# Designing a minibinder for a MarR family regulator

A glutamate stood out on one helix of the target, a MarR family winged helix-turn-helix transcriptional regulator from Eubacteriales. In the starting model, it paired with a lysine and an arginine from a 63-residue helical minibinder. All structures and binding outcomes here were computed, not measured.

Target sequence: MNRKIEIIACEIENLITQIEEKQYSHNEEQFRQLLKENEIINFNQISITECHVISTIASIEKANGIAIAEKLRMTRGGISKIATRLMEKNLITTYKDESNQKKVFYTLTPLGEKVNIIHNQLHKENHKSLCNIASSYTLQEQDIILRFIKDLQNNNIKDSI

Starting binder: DIERRFEEALRRARTPEEVILAFFDYFFALLMEAKARGDRRGVAEAREELYELVELAQRLRRQ

Here is the predicted structure of the unmutated complex.
Amino acid sequence: MNRKIEIIACEIENLITQIEEKQYSHNEEQFRQLLKENEIINFNQISITECHVISTIASIEKANGIAIAEKLRMTRGGISKIATRLMEKNLITTYKDESNQKKVFYTLTPLGEKVNIIHNQLHKENHKSLCNIASSYTLQEQDIILRFIKDLQNNNIKDSI
Amino acid sequence: DIERRFEEALRRARTPEEVILAFFDYFFALLMEAKARGDRRGVAEAREELYELVELAQRLRRQ
Repeated sequence: MNRKIEIIACEIENLITQIEEKQYSHNEEQFRQLLKENEIINFNQISITECHVISTIASIEKANGIAIAEKLRMTRGGISKIATRLMEKNLITTYKDESNQKKVFYTLTPLGEKVNIIHNQLHKENHKSLCNIASSYTLQEQDIILRFIKDLQNNNIKDSI
Repeated sequence: DIERRFEEALRRARTPEEVILAFFDYFFALLMEAKARGDRRGVAEAREELYELVELAQRLRRQ
């Protein structure tokens, strides 16, 4: 077997582990001065997917389960489960439509707003860092890298690990 | 009284971090007020100020 192929596979596995380990523990360290002590534990227990749902609620008018599911390309059942966990964590709450009392929408609590604001900066920083890494490669190398990443995504590698 | 609390916080601030916190608390209060009155433009504007403050706080921690 090609030794480099094995190294690539192992390093992908290491990267996934590294990302999972960093998911919660580093979000608040850079912003500790903005957080009360009772808020710190909330940030350590919020998954990346939960942060994406919070951001989506902030970004769309009258966010319901259908709108969030469509925007994030997730199932409505998946969104319902995440929203339930977010309500249990006091990060979101519900309100009813003025014109239709049977329609329920999500909004961020004050703590949920803090999560959104801090997570937005972490996402922006991470995006910039990824762009800087990619920019060190030639256009042809970038095409190969993009194809490789798309192949990983289509292979559903996270479910295998 | 959001303005009065802000002015007091700035007066007491002794570090750059405390100044950032004063601005953060000010714009966060404006965010909550805008949400309460359904002012979507005010909500968006306050969030943008808060995003900028978080960026500044991050830069100060790195120094």

That glutamate was the target's Glu113. Every mutation below was made in the binder, on the best design so far, called the current lead.

## Round 1: Positions 31, 32, 50 and 61

The mutations were Leu31 to Trp, Met32 to Leu, Leu50 to Met and Arg61 to Gln. On the target, Leu31 had touched Glu113, Met32 Pro110 and Glu113, Leu50 Ile117, and Arg61 Glu29 and Gln30. Together they were a major setback for predicted binding. No reliable complex emerged, and no single change could be blamed.

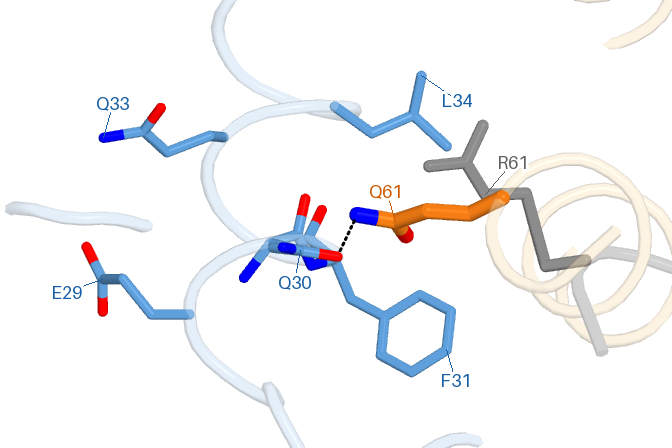
Arg61 to Gln near the target's Glu29 and Gln30, with the old side chain gray, the new one orange and target residues blue. Dashes in these pictures mark polar contacts in a single prediction; a bond that most other predictions lack is treated as absent in the text.

## Round 2: Positions 40 and 50

Arg40 to Lys altered a salt bridge partner of the target's Glu61, and Leu50 to Phe enlarged a side chain resting on the target's Ile117. Relative to the current lead, the pair was predicted to bind far worse. Its placement was uncertain; lysine's shorter reach or the ring's bulk might have been responsible.

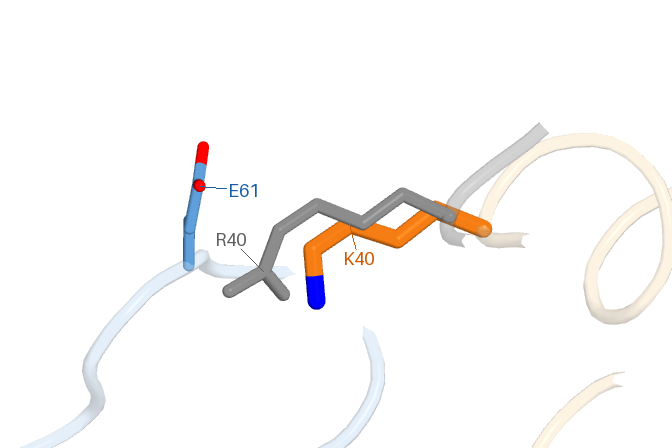
Arg40 to Lys beside the target's Glu61.

## Round 3: Position 47

Arg47 to Ile replaced a residue that hydrogen-bonded to the target's Ala58 backbone and formed a salt bridge with Glu113. This variant lost heavily on predicted affinity. It had no dependable binding mode, plausibly because isoleucine can supply neither polar interaction.

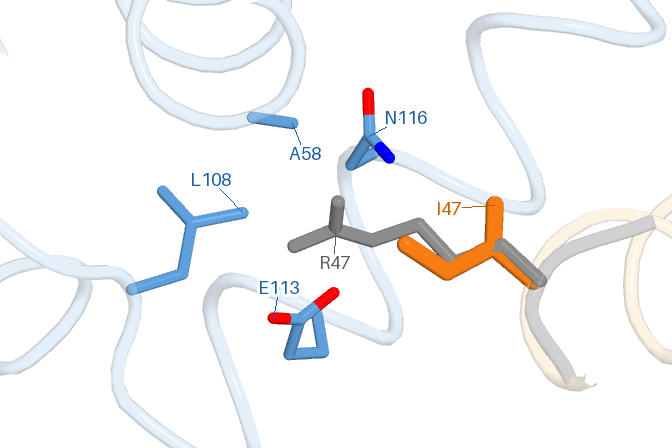
Arg47 to Ile, laid onto the earlier pose, near the target's Ala58 and Glu113.

## Round 4: Positions 8, 32, 50 and 54

This round combined Glu8 to Arg, Met32 to Phe, Leu50 to Phe and Val54 to Ala. Glu8 had no steady contact, Met32 and Leu50 sat as before, and Val54 packed against the target's Phe31, Ile117 and Gln121. Predicted affinity was severely compromised. The model could not settle on a complex, perhaps because two added rings and a trimmed valine spoiled the hydrophobic fit.

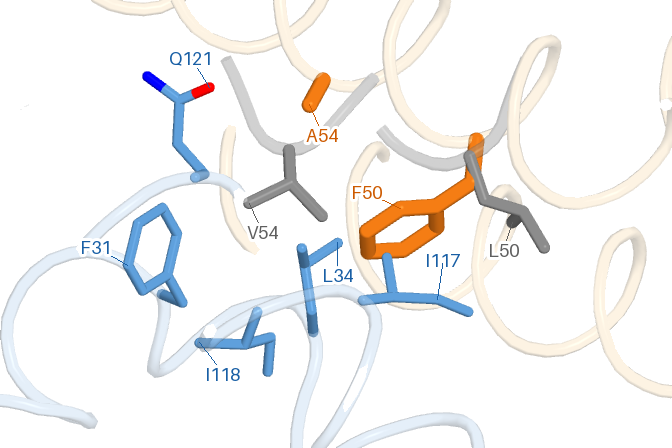
Val54 to Ala and Leu50 to Phe, laid onto the earlier pose, near the target's Phe31 and Ile117.

## Round 5: Position 40

Arg40 to Glu reversed the charge facing the target's Glu61. Honestly, the mutant looked like a big step backward in the predictions. It found no convincing fit, probably because attraction had become repulsion.

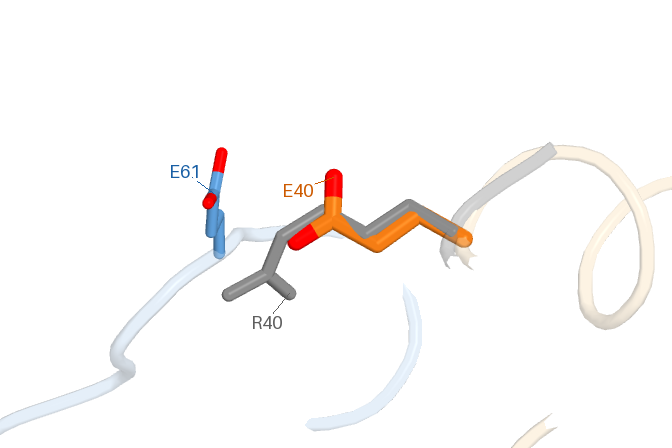
Arg40 to Glu beside the target's Glu61.

## Round 6: Position 35

Lys35 to Ala removed an amine that bonded to the target's Thr107, Leu108 backbone and Glu113. The change was a severe setback for modelled binding. The binder could no longer be placed reliably, suggesting that this polar network anchored it.

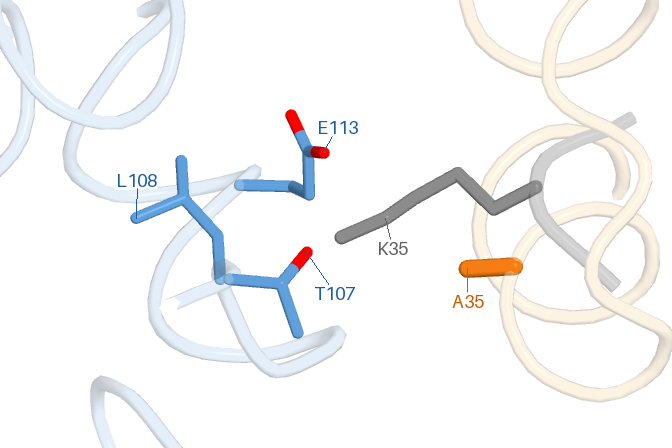
Lys35 to Ala near the target's Thr107, Leu108 and Glu113.

## Round 7: Positions 35, 40, 51 and 58

Lys35 to Gln and Arg40 to Gln neutralized two salt bridge partners, alongside Tyr51 to Phe and Gln58 to Tyr. Tyr51 had hydrogen-bonded to the target's Asn116, and Gln58 to its Gln30 and Gln121. The variant was expected to bind far worse. No trustworthy complex formed, and the lost charges were plausible but unproven culprits.

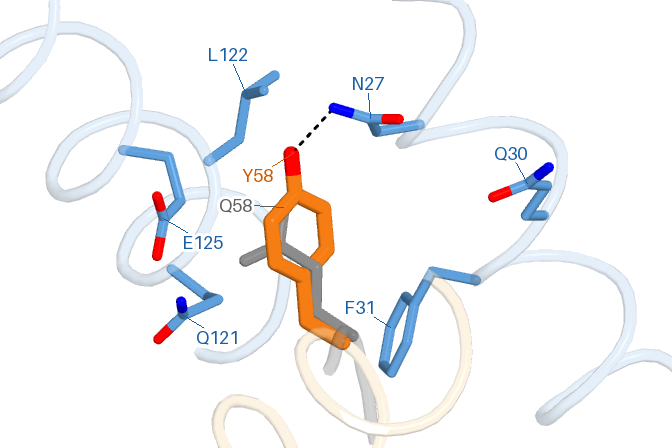
Gln58 to Tyr near the target's Gln30, Phe31, Gln121 and Glu125.

## Round 8: Position 49

Glu49 to Arg flipped a charge on the binder's third helix that had no steady target contact. It won on predicted affinity and became the current lead. Arg49 made no steady contact either, so contacts did not explain the gain, though extra positive charge might suit a site with several glutamates.

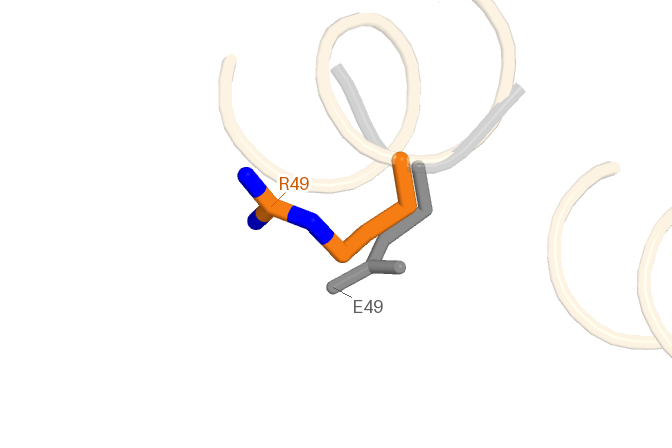
Glu49 to Arg, with no target residue close enough to draw.

## Round 9: Positions 21, 24, 35 and 51

Next came Leu21 to Val, Phe24 to Met, Lys35 to Tyr and Tyr51 to Asn. On the target, Leu21 had grazed Gln33 and Leu34, Phe24 met Leu34, Lys35 held Leu108 and Glu113, and Tyr51 covered Asn116, Ile117 and Asn120. Computed affinity fell sharply.

Val21 and Met24 met the target's Gln33 and Phe31, respectively. Tyr35 hydrogen-bonded to its Glu113 and Asn51 to its Asn120, but these probably could not replace a salt bridge and a ring's packing.

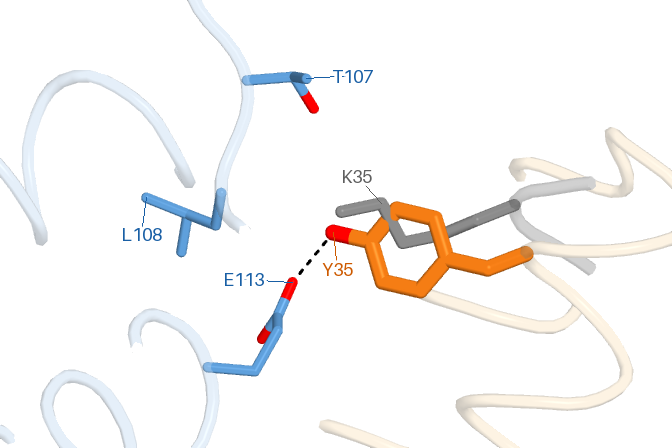
Lys35 to Tyr near the target's Thr107, Leu108 and Glu113.

## Round 10: Position 55

Glu55 to Arg changed a residue lying against the target's Gln121. The mutant looked like a step backward for predicted binding. Arg55 kept that contact, but the binder's Gln58 lost its hold on the target's Gln121 and Glu125, a possible cause.

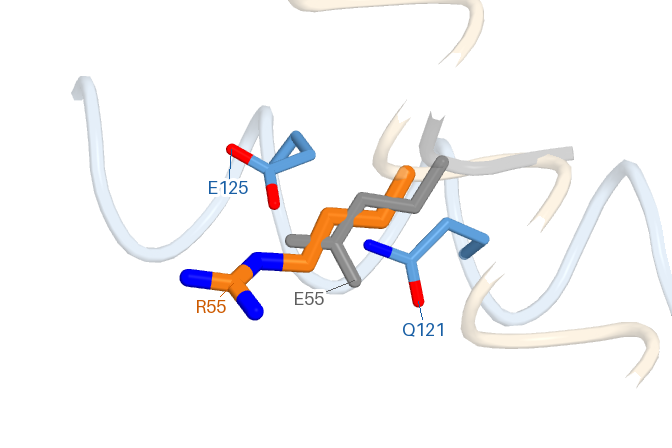
Glu55 to Arg near the target's Gln121 and Glu125.

## Round 11: Position 47

Arg47 to Pro again replaced the link to the target's Ala58 and Glu113. It was a large setback for predicted binding. The docking was unreliable; like isoleucine, proline lacks the charge, and it may also have distorted the helix.

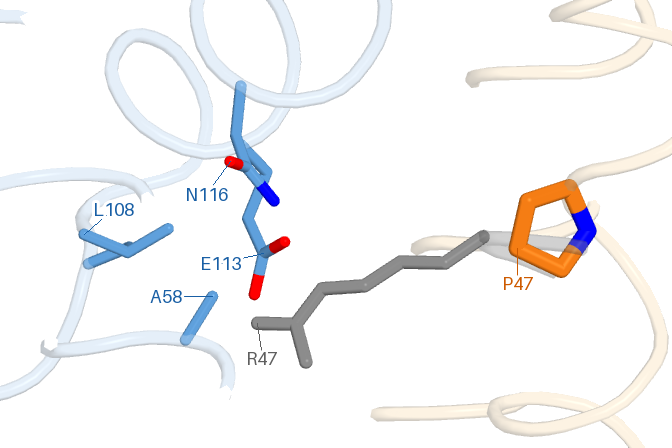
Arg47 to Pro near the target's Ala58 and Glu113.

## Round 12: Positions 28 and 57

Phe28 to Thr shrank a residue spanning the target's Pro110, Glu113, Lys114 and Ile117, while Ala57 to Met lengthened one without steady contacts. The pair was predicted to bind better and became the current lead.

Thr28 still met the target's Pro110 and Lys114, and Met57 reached its Leu34. The binder's Phe24 also gained packing on the target's Ile118. The helices may have seated more comfortably, though neither mutation was tested alone.

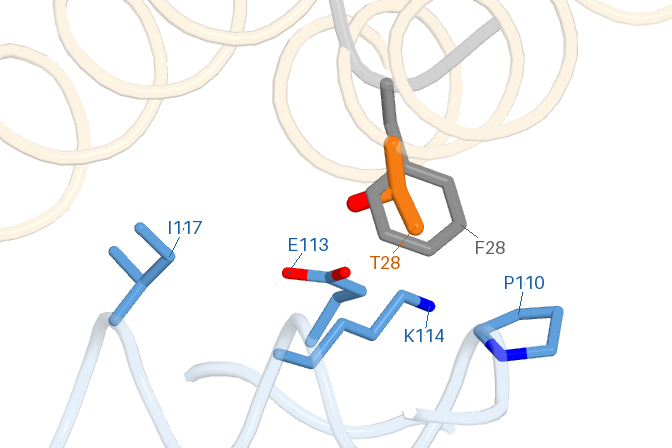
Phe28 to Thr near the target's Pro110, Glu113, Lys114 and Ile117.

## Round 13: Positions 28, 32, 35 and 54

Thr28 to Phe restored the ring, joined by Met32 to Tyr, Lys35 to Asn and Val54 to Ile. On the target, Thr28 and Met32 had flanked Pro110, Lys35 bridged to Glu113, and Val54 touched Leu34, Ile118 and Gln121. The variant lost badly on predicted affinity. No credible complex appeared, possibly reflecting crowding or the missing charge.

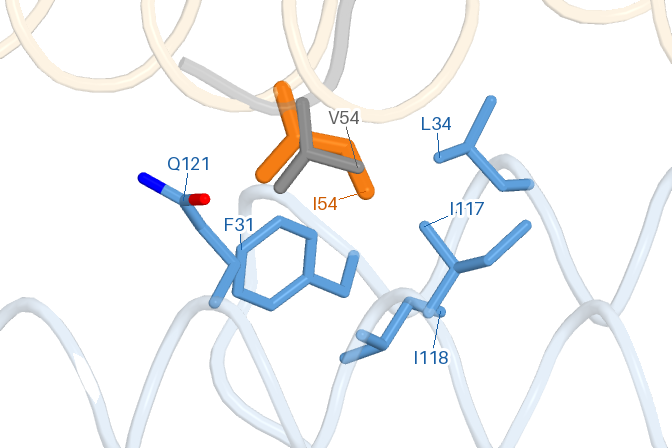
Val54 to Ile near the target's Leu34, Ile118 and Gln121.

## Round 14: Positions 31, 35, 51 and 61

The mutations were Leu31 to Ile, Lys35 to Arg, Tyr51 to Met and Arg61 to Val. On the target, Leu31 and Lys35 had contacted Glu113, Tyr51 Ile117 and Asn120, and Arg61 Gln33. Predicted affinity was compromised.

Ile31 and Arg35 preserved their predecessors' contacts, and Val61 packed on the target's Gln30, Phe31 and Leu34. Met51 lost the hydrogen bond to its Asn120, one possible cost.

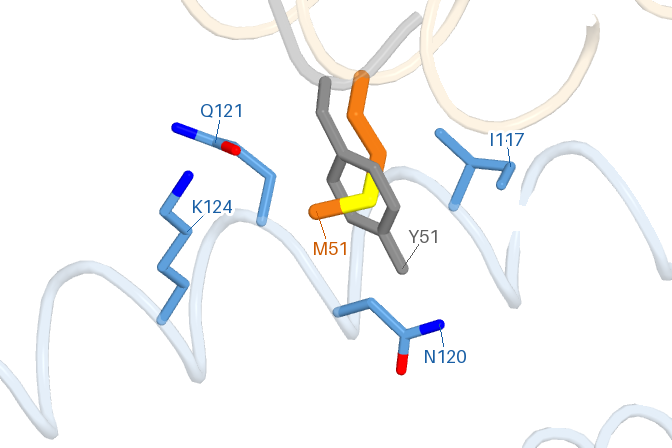
Tyr51 to Met near the target's Ile117, Asn120 and Gln121.

## Round 15: Positions 24, 25, 47 and 50

This set comprised Phe24 to Leu, Asp25 to Tyr, Arg47 to Tyr and Leu50 to Met. On the target, Phe24 had packed on Leu34, Lys114 and Ile118, Asp25 paired with Lys36 and Lys114, Arg47 with Glu113, and Leu50 touched Ile117. It looked like a long step backward in the predictions. The binding mode was unresolved, consistent with earlier losses of Arg47, though other changes could have contributed.

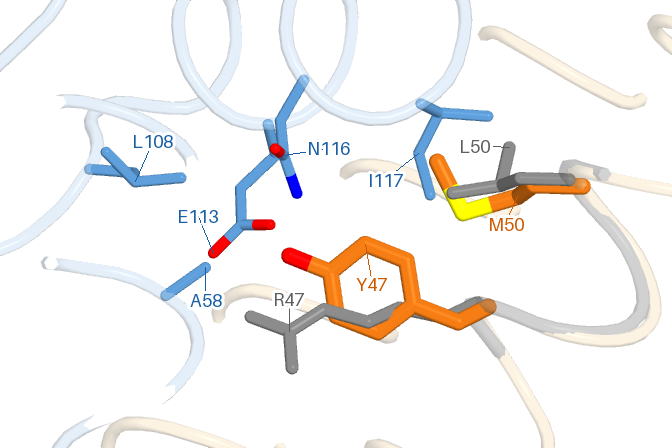
Arg47 to Tyr and Leu50 to Met, laid onto the earlier pose, near the target's Glu113 and Ile117.

## Round 16: Positions 17, 43, 55 and 61

Glu17 to Gln and Val43 to Thr changed residues without steady contacts. Glu55 to Arg and Arg61 to Ala changed one brushing the target's Gln121 and Glu125 and another against its Gln33. Together they improved predicted binding and became the current lead.

Gln17 grazed the target's Leu34 and Asn38, while Thr43 made no steady contact. Arg55 hydrogen-bonded to the target's Gln121, and Ala61 nestled against its Gln30, Phe31 and Leu34. Closer packing may have helped, but Val61 had made the same contacts in a losing variant, and Arg55 alone had hurt an earlier lead. Context evidently mattered.

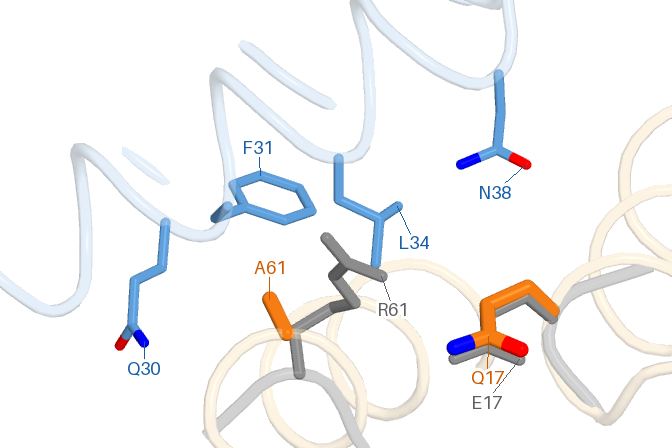
Arg61 to Ala and Glu17 to Gln near the target's Gln30, Phe31, Leu34 and Asn38, with the old binder laid onto the new pose.

## Round 17: Position 58

Gln58 to Lys replaced a residue that packed on the target's Phe31 and hydrogen-bonded to its Glu125. It was predicted to bind far worse. Lys58 gained salt bridges to the target's Glu28 and Glu125, while the binder's Met57 lost contact with the target's Phe31. Exposed salt bridges may have been poor compensation for disturbed packing.

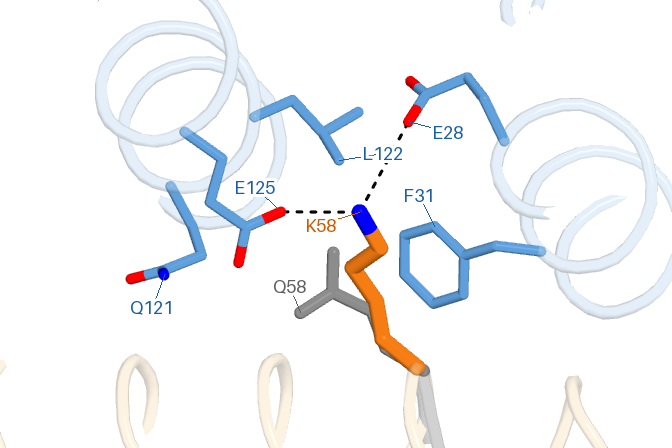
Gln58 to Lys near the target's Glu28, Phe31 and Glu125.

## What this target wants

The best design came from round 16, carrying forward the mutations from rounds 8 and 12. Its modelled interface was confident, and its predicted binding far better than at the start.

Final binder: DIERRFEEALRRARTPQEVILAFFDYFTALLMEAKARGDRRGTAEARERLYELVRLMQRLARQ

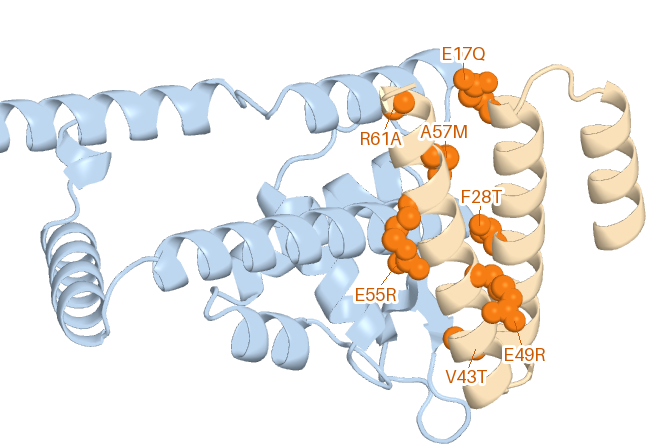
The final complex, with the target pale blue, the binder pale orange and side chains that differ from the start as orange spheres.

The predictions favored long, positive side chains facing the target's glutamates: Lys35 and Arg47 at Glu113, and Arg40 at Glu61. They also favored a hydrophobic middle, with the binder's Phe24, Leu50, Tyr51, Val54 and Met57 covering the target's Phe31, Ile117 and Ile118, and neutral Gln58 reaching its Glu125. Small residues at binder positions 28 and 61 appeared in winning combinations, without proof of individual benefit.

The predictions argued against removing or reversing the three anchoring charges, and against lysine at binder position 58, where new salt bridges came with much weaker modelled binding.